Client: How does a small helical binder grip a patch where exposed hydrophobic side chains lie among glutamates and bare backbone? Covering the greasy parts means crowding polar groups that would otherwise have water for a partner. My target is a Rieske domain-containing protein from Bacillaceae, and my binder has 82 residues.

Target: MSEMKKLGNIKDLIEGELFTYFVDNSSIAVTKIGESVFAIENLCSHAKCNLDEGLIEEETVVCPCHGAVFDLHTGDPLNPPATKPIKIFQVSISGEELYIKL

Starting binder: GEEEREALRRDAKEELSDYISPEDVDAAMDALGSLSEEVLDEAHRVLVRAFRRSPMTPRKWELLRRYKALFKSRILAARRAQ

The two are predicted to dock like this:
Amino acid sequence: MSEMKKLGNIKDLIEGELFTYFVDNSSIAVTKIGESVFAIENLCSHAKCNLDEGLIEEETVVCPCHGAVFDLHTGDPLNPPATKPIKIFQVSISGEELYIKL
Amino acid sequence: GEEEREALRRDAKEELSDYISPEDVDAAMDALGSLSEEVLDEAHRVLVRAFRRSPMTPRKWELLRRYKALFKSRILAARRAQ
Repeated sequence: MSEMKKLGNIKDLIEGELFTYFVDNSSIAVTKIGESVFAIENLCSHAKCNLDEGLIEEETVVCPCHGAVFDLHTGDPLNPPATKPIKIFQVSISGEELYIKL
Repeated sequence: GEEEREALRRDAKEELSDYISPEDVDAAMDALGSLSEEVLDEAHRVLVRAFRRSPMTPRKWELLRRYKALFKSRILAARRAQ
């Protein structure tokens, strides 16, 4: 069973921007969109590109290298060239503290 | 700072000219001087929409990276002013 890891405070997040955390040697990109907080692996499944350098639009992320789009809820690719999902992670919020289950 | 903001304004007008008017770029870039997060968020939405509508080229991504660094800096400054 994975342990919950503390990331930081929700006040450090910026609406519609990905912030990258390094947890247990994993690179994890986190954003908030309205009342929702999303956490994804930072590496695009199509190419070796960092998703935190891309675009958030609504509840999707656009990879900067080839324009692959991923659903932030499921990690599923929404267009070619990506065919494999990215990992998503569950985020828990306690007060203002953010926790993640790897 | 101010030098990076002005360079970004010029480059955004050039690179996004087919997707946002130069007047709207000026309005959004001026709004990034605000101490209101609501105003900053609205300016952000306008510029990101223009970036999304433009073709994905290395030059556009370089410009986006510079813009995002500025936006994050402005949000943090607005939070400190409160």

Consultant: Every structure and every effect on binding here comes from computed predictions, with nothing measured. The starting binder uses its third and fourth helices. From helix 4, F71, K72 and I75 gather around the target's I14, while W61 and L64 rest on the target's L55. The binder's K68 and R52 form salt bridges with the target's E17 and E57, respectively.

Client: Is binding lost with R79T?

Consultant: Yes, predicted binding declines. The binder's R79, on helix 4, donates hydrogen bonds to the backbone of the target's K11 and L13. Threonine is much shorter and probably cannot reach that loop. The variant has no reliable placement on the target, so its own contacts can't be read. The starting design stays.

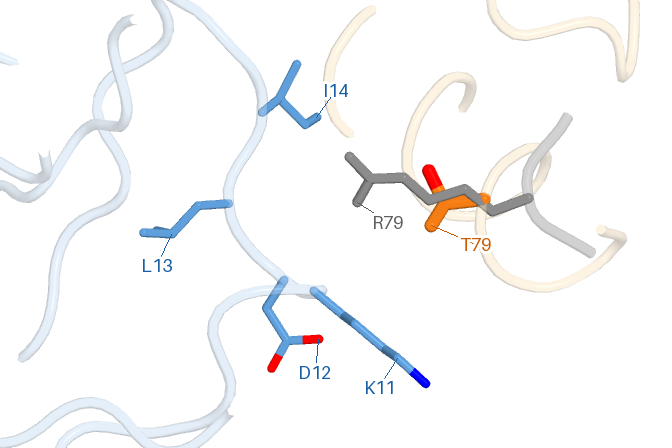
R79T beside target K11, D12, L13 and I14, with the old side chain gray, the new one orange and the target's residues blue. Dashes in these pictures mark polar contacts in a single prediction; the description keeps to bonds found in a majority of the models.

Client: Does the L64F+F71Y variant retain less affinity than the starting design?

Consultant: Yes, it is predicted to retain less. Both mutations are on helix 4, where L64 lies against the target's L55 and F71 against its I14. A rigid ring might crowd the space that leucine fills, and tyrosine brings a hydroxyl that needs a partner. But the modelled arrangement is uncertain, and this pair alone can't tell us which mutation is responsible.

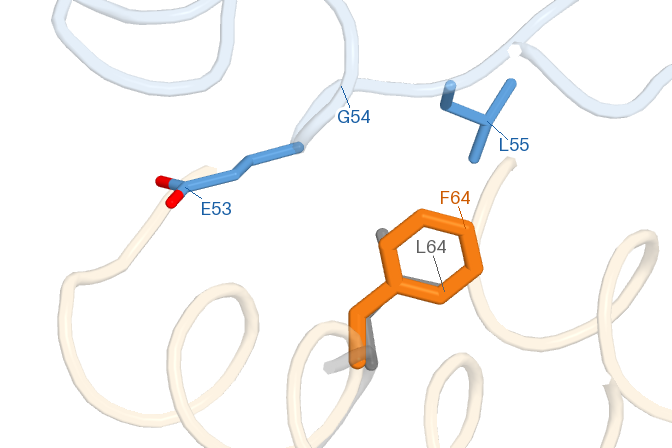
L64F with target E53, G54 and L55.

Client: How would you classify binding with L32M: increased, decreased or unchanged?

Consultant: Decreased, in the prediction. The binder's L32 is on helix 2 and has no lasting contact with the target, yet with methionine there the complex no longer comes out with confidence. The contacts don't explain this, though a more flexible side chain might disturb the binder's own packing.

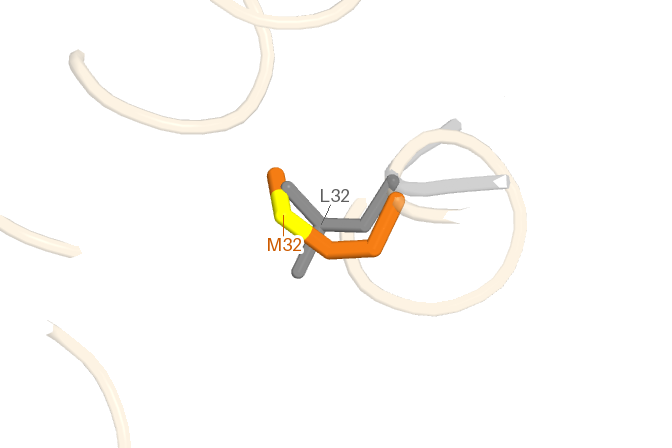
L32M, with the variant laid onto the earlier design's pose and no target residue close enough to draw.

Client: Does D41V+F71Y outperform the starting design?

Consultant: Yes, it is predicted to outperform it by a wide margin. On helix 3, D41 made no regular contact, whereas V41 rests against the target's E15. On helix 4, Y71 keeps phenylalanine's contact with the target's I14, adds one with E17 and hydrogen bonds to the backbone of E15. Farther along, the binder's V48 picks up the target's E57 and its R52 picks up V62, while its H44 eases away from E17.

Plausibly, valine removes a negative charge near an acidic loop, and tyrosine satisfies a backbone group without giving up the ring. Neither mutation is isolated, so the credit belongs to the pair. This becomes the best design so far, and both are carried forward.

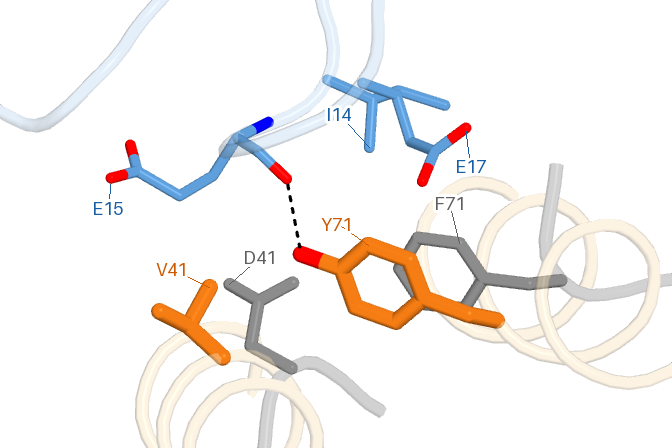
D41V+F71Y with target I14, E15 and E17.

Client: Briefly, what does K72R+R79Y do to binding?

Consultant: It is predicted to impair it severely. On helix 4, K72 lay against the target's I14 and E17; arginine keeps I14 but trades E17 for F19. Y79 only grazes the target's K11, and the backbone hydrogen bonds of R79 are gone. The binder's W61 also loses contact with the target's V62 and C63.

Removing R79 does relieve a close approach to the target's positive K32, but any benefit seems outweighed. The lost hydrogen bonds are a likely cause, given R79T, although K72R may contribute.

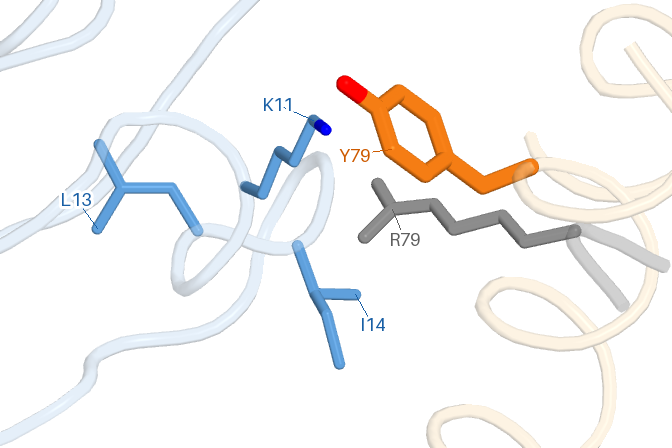
R79Y with target K11, L13 and I14.

Client: Suppose I claim that H44Y and the best design so far bind about equally. True or false?

Consultant: False; the variant is predicted to bind worse. The binder's H44, on helix 3, only brushes the target's E15, G16 and E17, and tyrosine makes similarly faint contact with G16, E17 and L55. The binder's R45 gains a salt bridge to E15, but its K68 loses the one to E17, and its Y71 loses E17 too. The larger ring may disturb its neighbors while adding little itself.

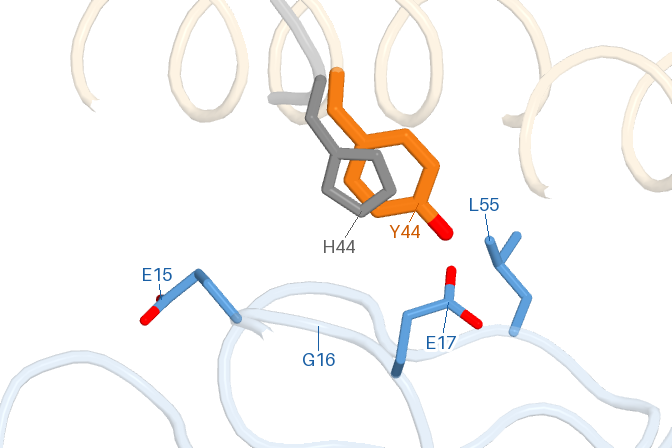
H44Y with target E15, G16, E17 and L55.

Client: Is binding lost with V39P+H44Y?

Consultant: Yes, the modelled binding declines. Position 39, on helix 3, stays clear of the target as valine or proline. This time Y44 lies against the target's E17 and hydrogen bonds to it, which looks like an advance on histidine's light touch but brings no overall gain. Proline can strain a helix, although H44Y was already unfavorable without it.

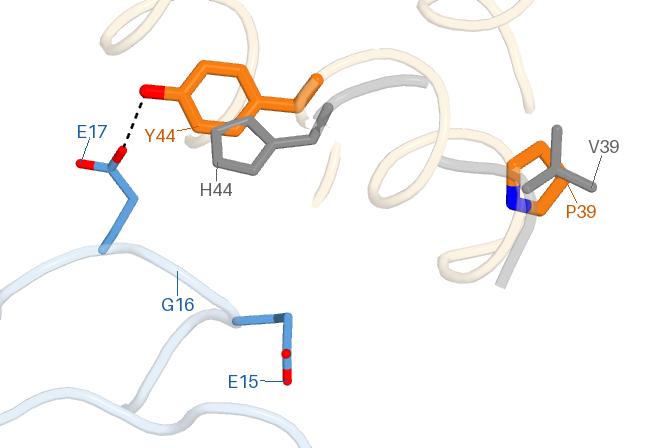
V39P+H44Y with target E15, G16 and E17.

Client: Does V41R+Y67I retain less affinity than the best design so far?

Consultant: Yes, far less, by the prediction. Where V41 simply rested on the target's E15, arginine hydrogen bonds to that residue's backbone and forms a salt bridge with E17. Position 67, on helix 4, has no consistent target contact before or after.

However, the binder shifts on the target. Its H44 now reaches the backbone of E53, and its R45 and R49 move onto L55. Meanwhile its V48 loses E57, and its R52 no longer lies against L55 or E57. Either mutation could drive the shift. An attractive new charge pair can evidently accompany a poorer fit overall.

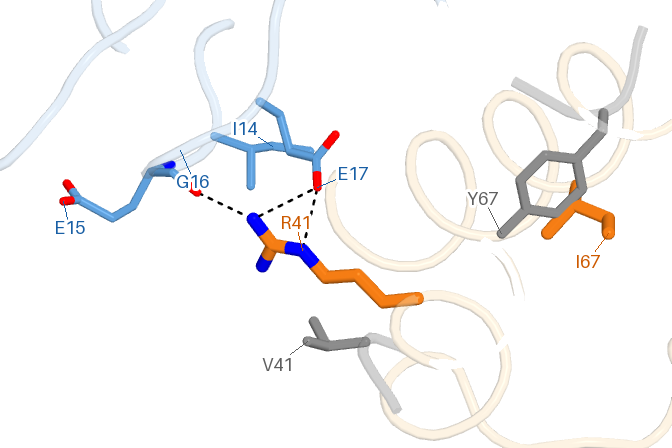
V41R+Y67I with target I14, E15, G16 and E17, the old binder laid onto the new pose.

Client: Is binding increased, decreased or unchanged with F51Y+Y71H?

Consultant: Greatly decreased, as computed, and no dependable binding arrangement emerges. F51, on helix 3, only skimmed the target's L55. Y71 did much more, covering the target's I14 and E17 and bonding to the backbone of E15. Histidine is shorter and more polar, so it probably can't do both jobs, but the added hydroxyl at position 51 could also be costly.

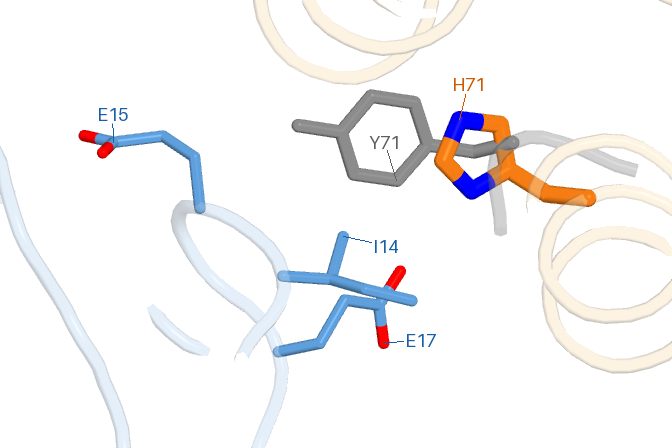
Y71H with target I14, E15 and E17.

Client: Does V25L outperform the best design so far?

Consultant: Yes, it is predicted to outperform it. Position 25 is on helix 2, and neither valine nor leucine keeps any contact with the target, so the interface offers no explanation. Leucine suits helices better than valine and may fill the binder's interior more fully, but that is conjecture. V25L joins D41V+F71Y in the best design so far.

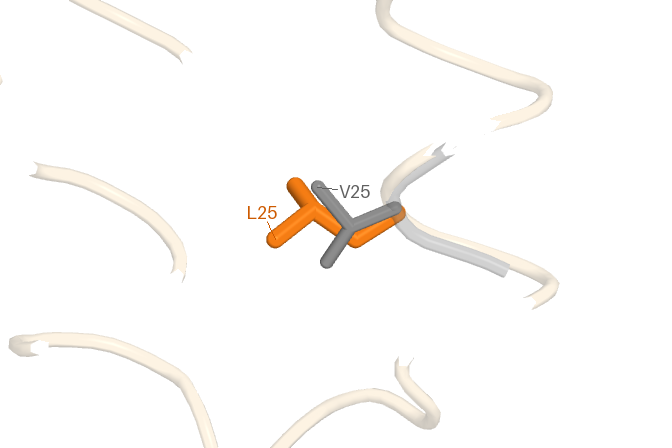
V25L, with no target residue close enough to draw.

Client: And briefly, H44Y with L25 in place?

Consultant: It sharply impairs predicted binding. Tyrosine replaces histidine's glancing contacts with a hydrogen bond to the target's E17, while the binder's K68 loses its bond to the backbone of the target's D52. E17 already has K68 as a partner, so another donor may add little, though these contacts hardly account for so large a drop.

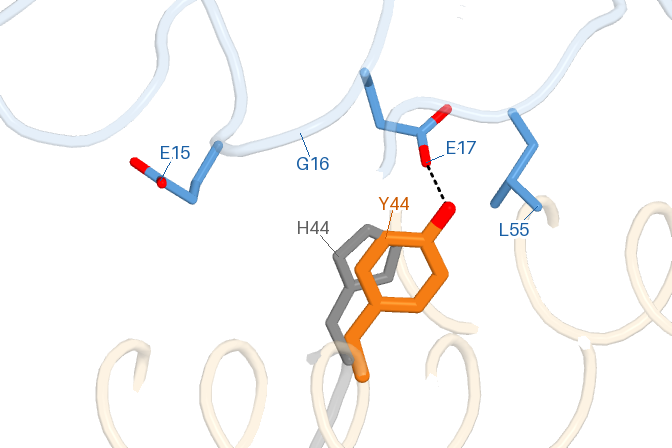
H44Y with target E15, G16, E17 and L55.

Client: True or false: D30E+H44Y binds about as well as the best design so far?

Consultant: False; it is expected to bind much worse. Position 30, on helix 2, remains acidic and out of contact. Y44 again hydrogen bonds to the target's E17, and here the binder's W61 loses its bond to the backbone of the target's P64. H44Y alone gave a large drop too, so it is the likelier cause.

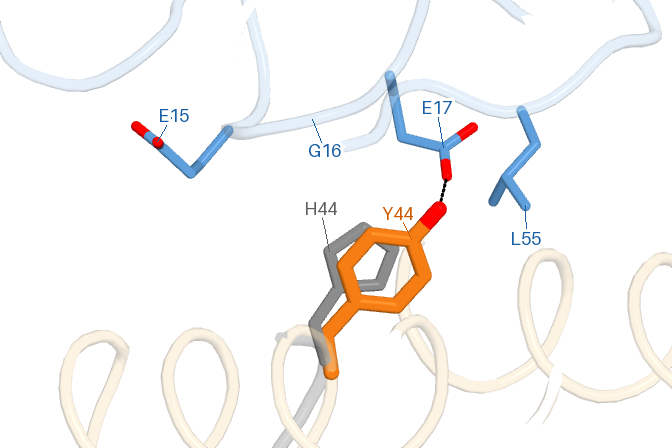
H44Y, from the D30E+H44Y variant, with target E15, G16, E17 and L55.

Client: Is binding lost with D30E alone?

Consultant: No, predicted binding is about the same. Glutamate keeps the charge and, like aspartate, doesn't engage the target, which supports blaming H44Y in that pair. The binder's K68 loses its hydrogen bond to the target's D52 backbone here as well, so that loss alone is unlikely to explain the tyrosine's cost. With no gain, D30E isn't kept.

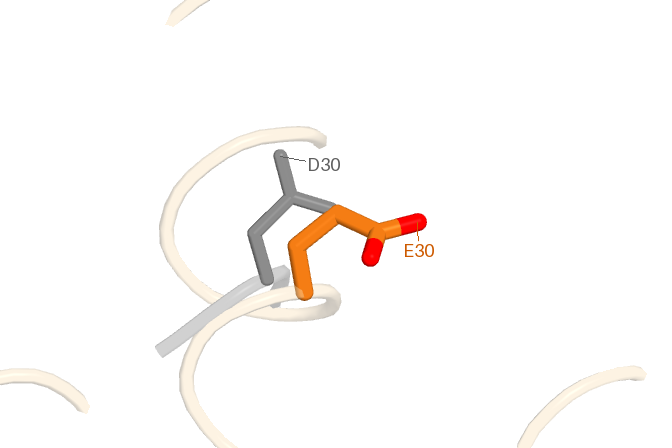
D30E, with no target residue close enough to draw.

Client: Does R49K+I75R retain less affinity than the best design so far?

Consultant: Yes, it is predicted to retain much less, and its position on the target becomes uncertain. R49, on helix 3, made only marginal contact with the target's E57, and lysine preserves its charge. I75, on helix 4, sat against the target's I14. Replacing that hydrophobic partner with a long charged side chain is the more suspect change, though the two aren't separated.

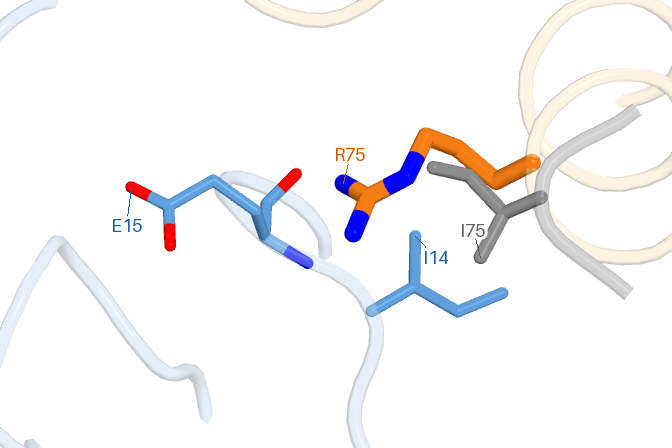
I75R with target I14 and E15.

Client: How do you classify binding with D11E+H44Y?

Consultant: The prediction is a decrease. The binder's position 11, on helix 1, stays away from the target with either acid. Y44 once more hydrogen bonds to the target's E17, and the binder's K68 lets go of the target's D52 backbone. The drop is smaller than with H44Y alone in this background, for no reason visible in the contacts.

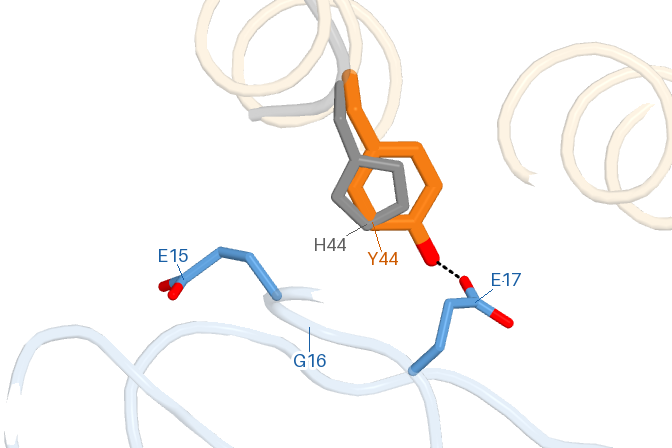
H44Y, from the D11E+H44Y variant, with target E15, G16 and E17.

Client: Does R79Q outperform the best design so far?

Consultant: No, it is predicted to underperform badly. Glutamine keeps the hydrogen bond to the backbone of the target's L13 but loses the one to K11. The binder's H44 settles more closely on the target's G16 and E17 without making up the difference. Together with the threonine and tyrosine variants, this suggests that the loop favors arginine's reach and its several donors, perhaps also its charge.

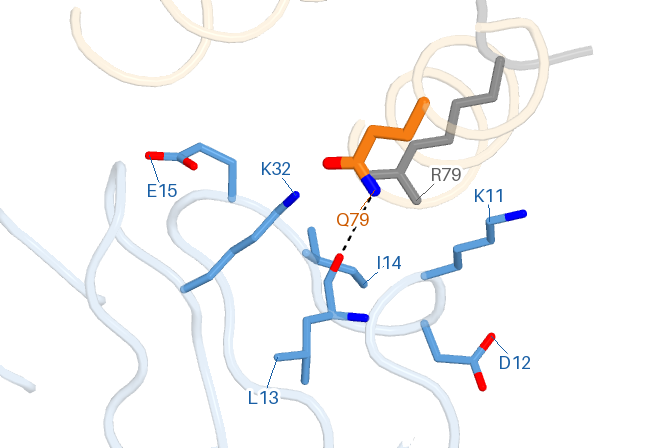
R79Q with target K11, D12, L13, I14, E15 and K32.

Client: In short, K68G and binding?

Consultant: It heavily impairs modelled binding. From helix 4, K68 lies along the target's E17, forms a salt bridge with it and hydrogen bonds to the backbone of D52 and G54, linking separate stretches of the target. Glycine leaves only a trace of contact with E17. It probably opens a gap and may loosen the helix as well.

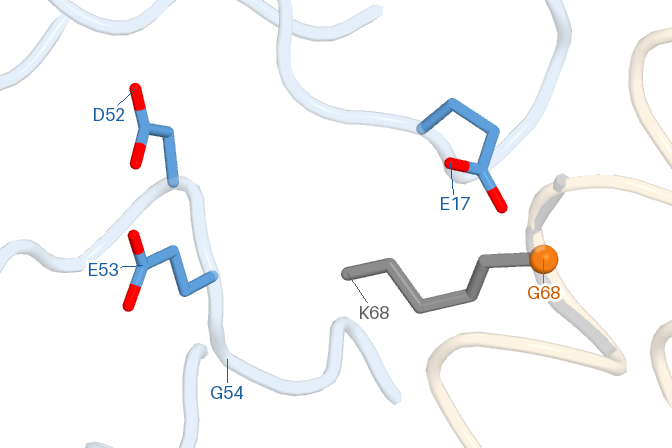
K68G with target E17, D52, E53 and G54.

Client: Which design comes out best overall?

Consultant: The one carrying V25L+D41V+F71Y. It is predicted to bind far better than the starting design, with a confidently modelled interface.

Final binder: GEEEREALRRDAKEELSDYISPEDLDAAMDALGSLSEEVLVEAHRVLVRAFRRSPMTPRKWELLRRYKALYKSRILAARRAQ

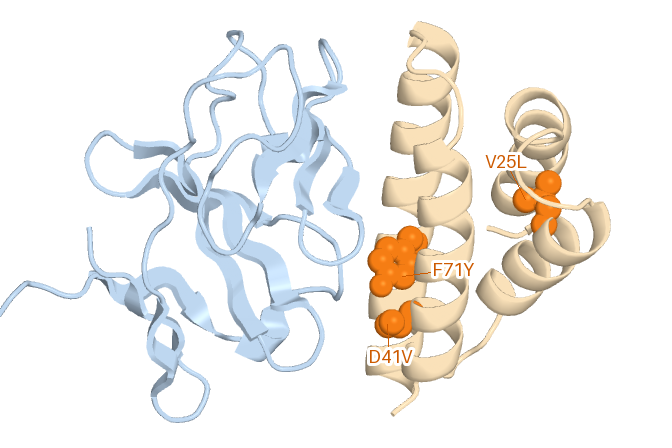
The whole final complex, with the target pale blue, the binder pale orange and the side chains that differ from the start as orange spheres.

Client: So what does this target want from a binder?

Consultant: The predictions favor hydrophobic cover for the target's I14 and L55, with polar groups placed to meet the acids and backbone around them. Around I14, that means tyrosine at binder position 71, isoleucine at 75 and the long chain of K72. Around L55, the binder offers V48, W61 and L64, with R52 pairing with the target's E57, though none of these was varied alone.

The clearest preferences are for lysine at 68, joining the target's E17 to the backbone near G54, and arginine at 79, bonding to the backbone of K11 and L13. Valine at 41, beside the target's E15, is favored in combination with Y71, and leucine at 25 helps from outside the interface.

The predictions disfavor shortening K68 or R79, putting tyrosine at 44 even when it gains a hydrogen bond, and putting methionine at 32. More tentatively, since these came in pairs, they argue against arginine at 41 or 75, phenylalanine at 64 and histidine at 71. Although the site is acidic, they favor positive charge only where it fits the surrounding packing.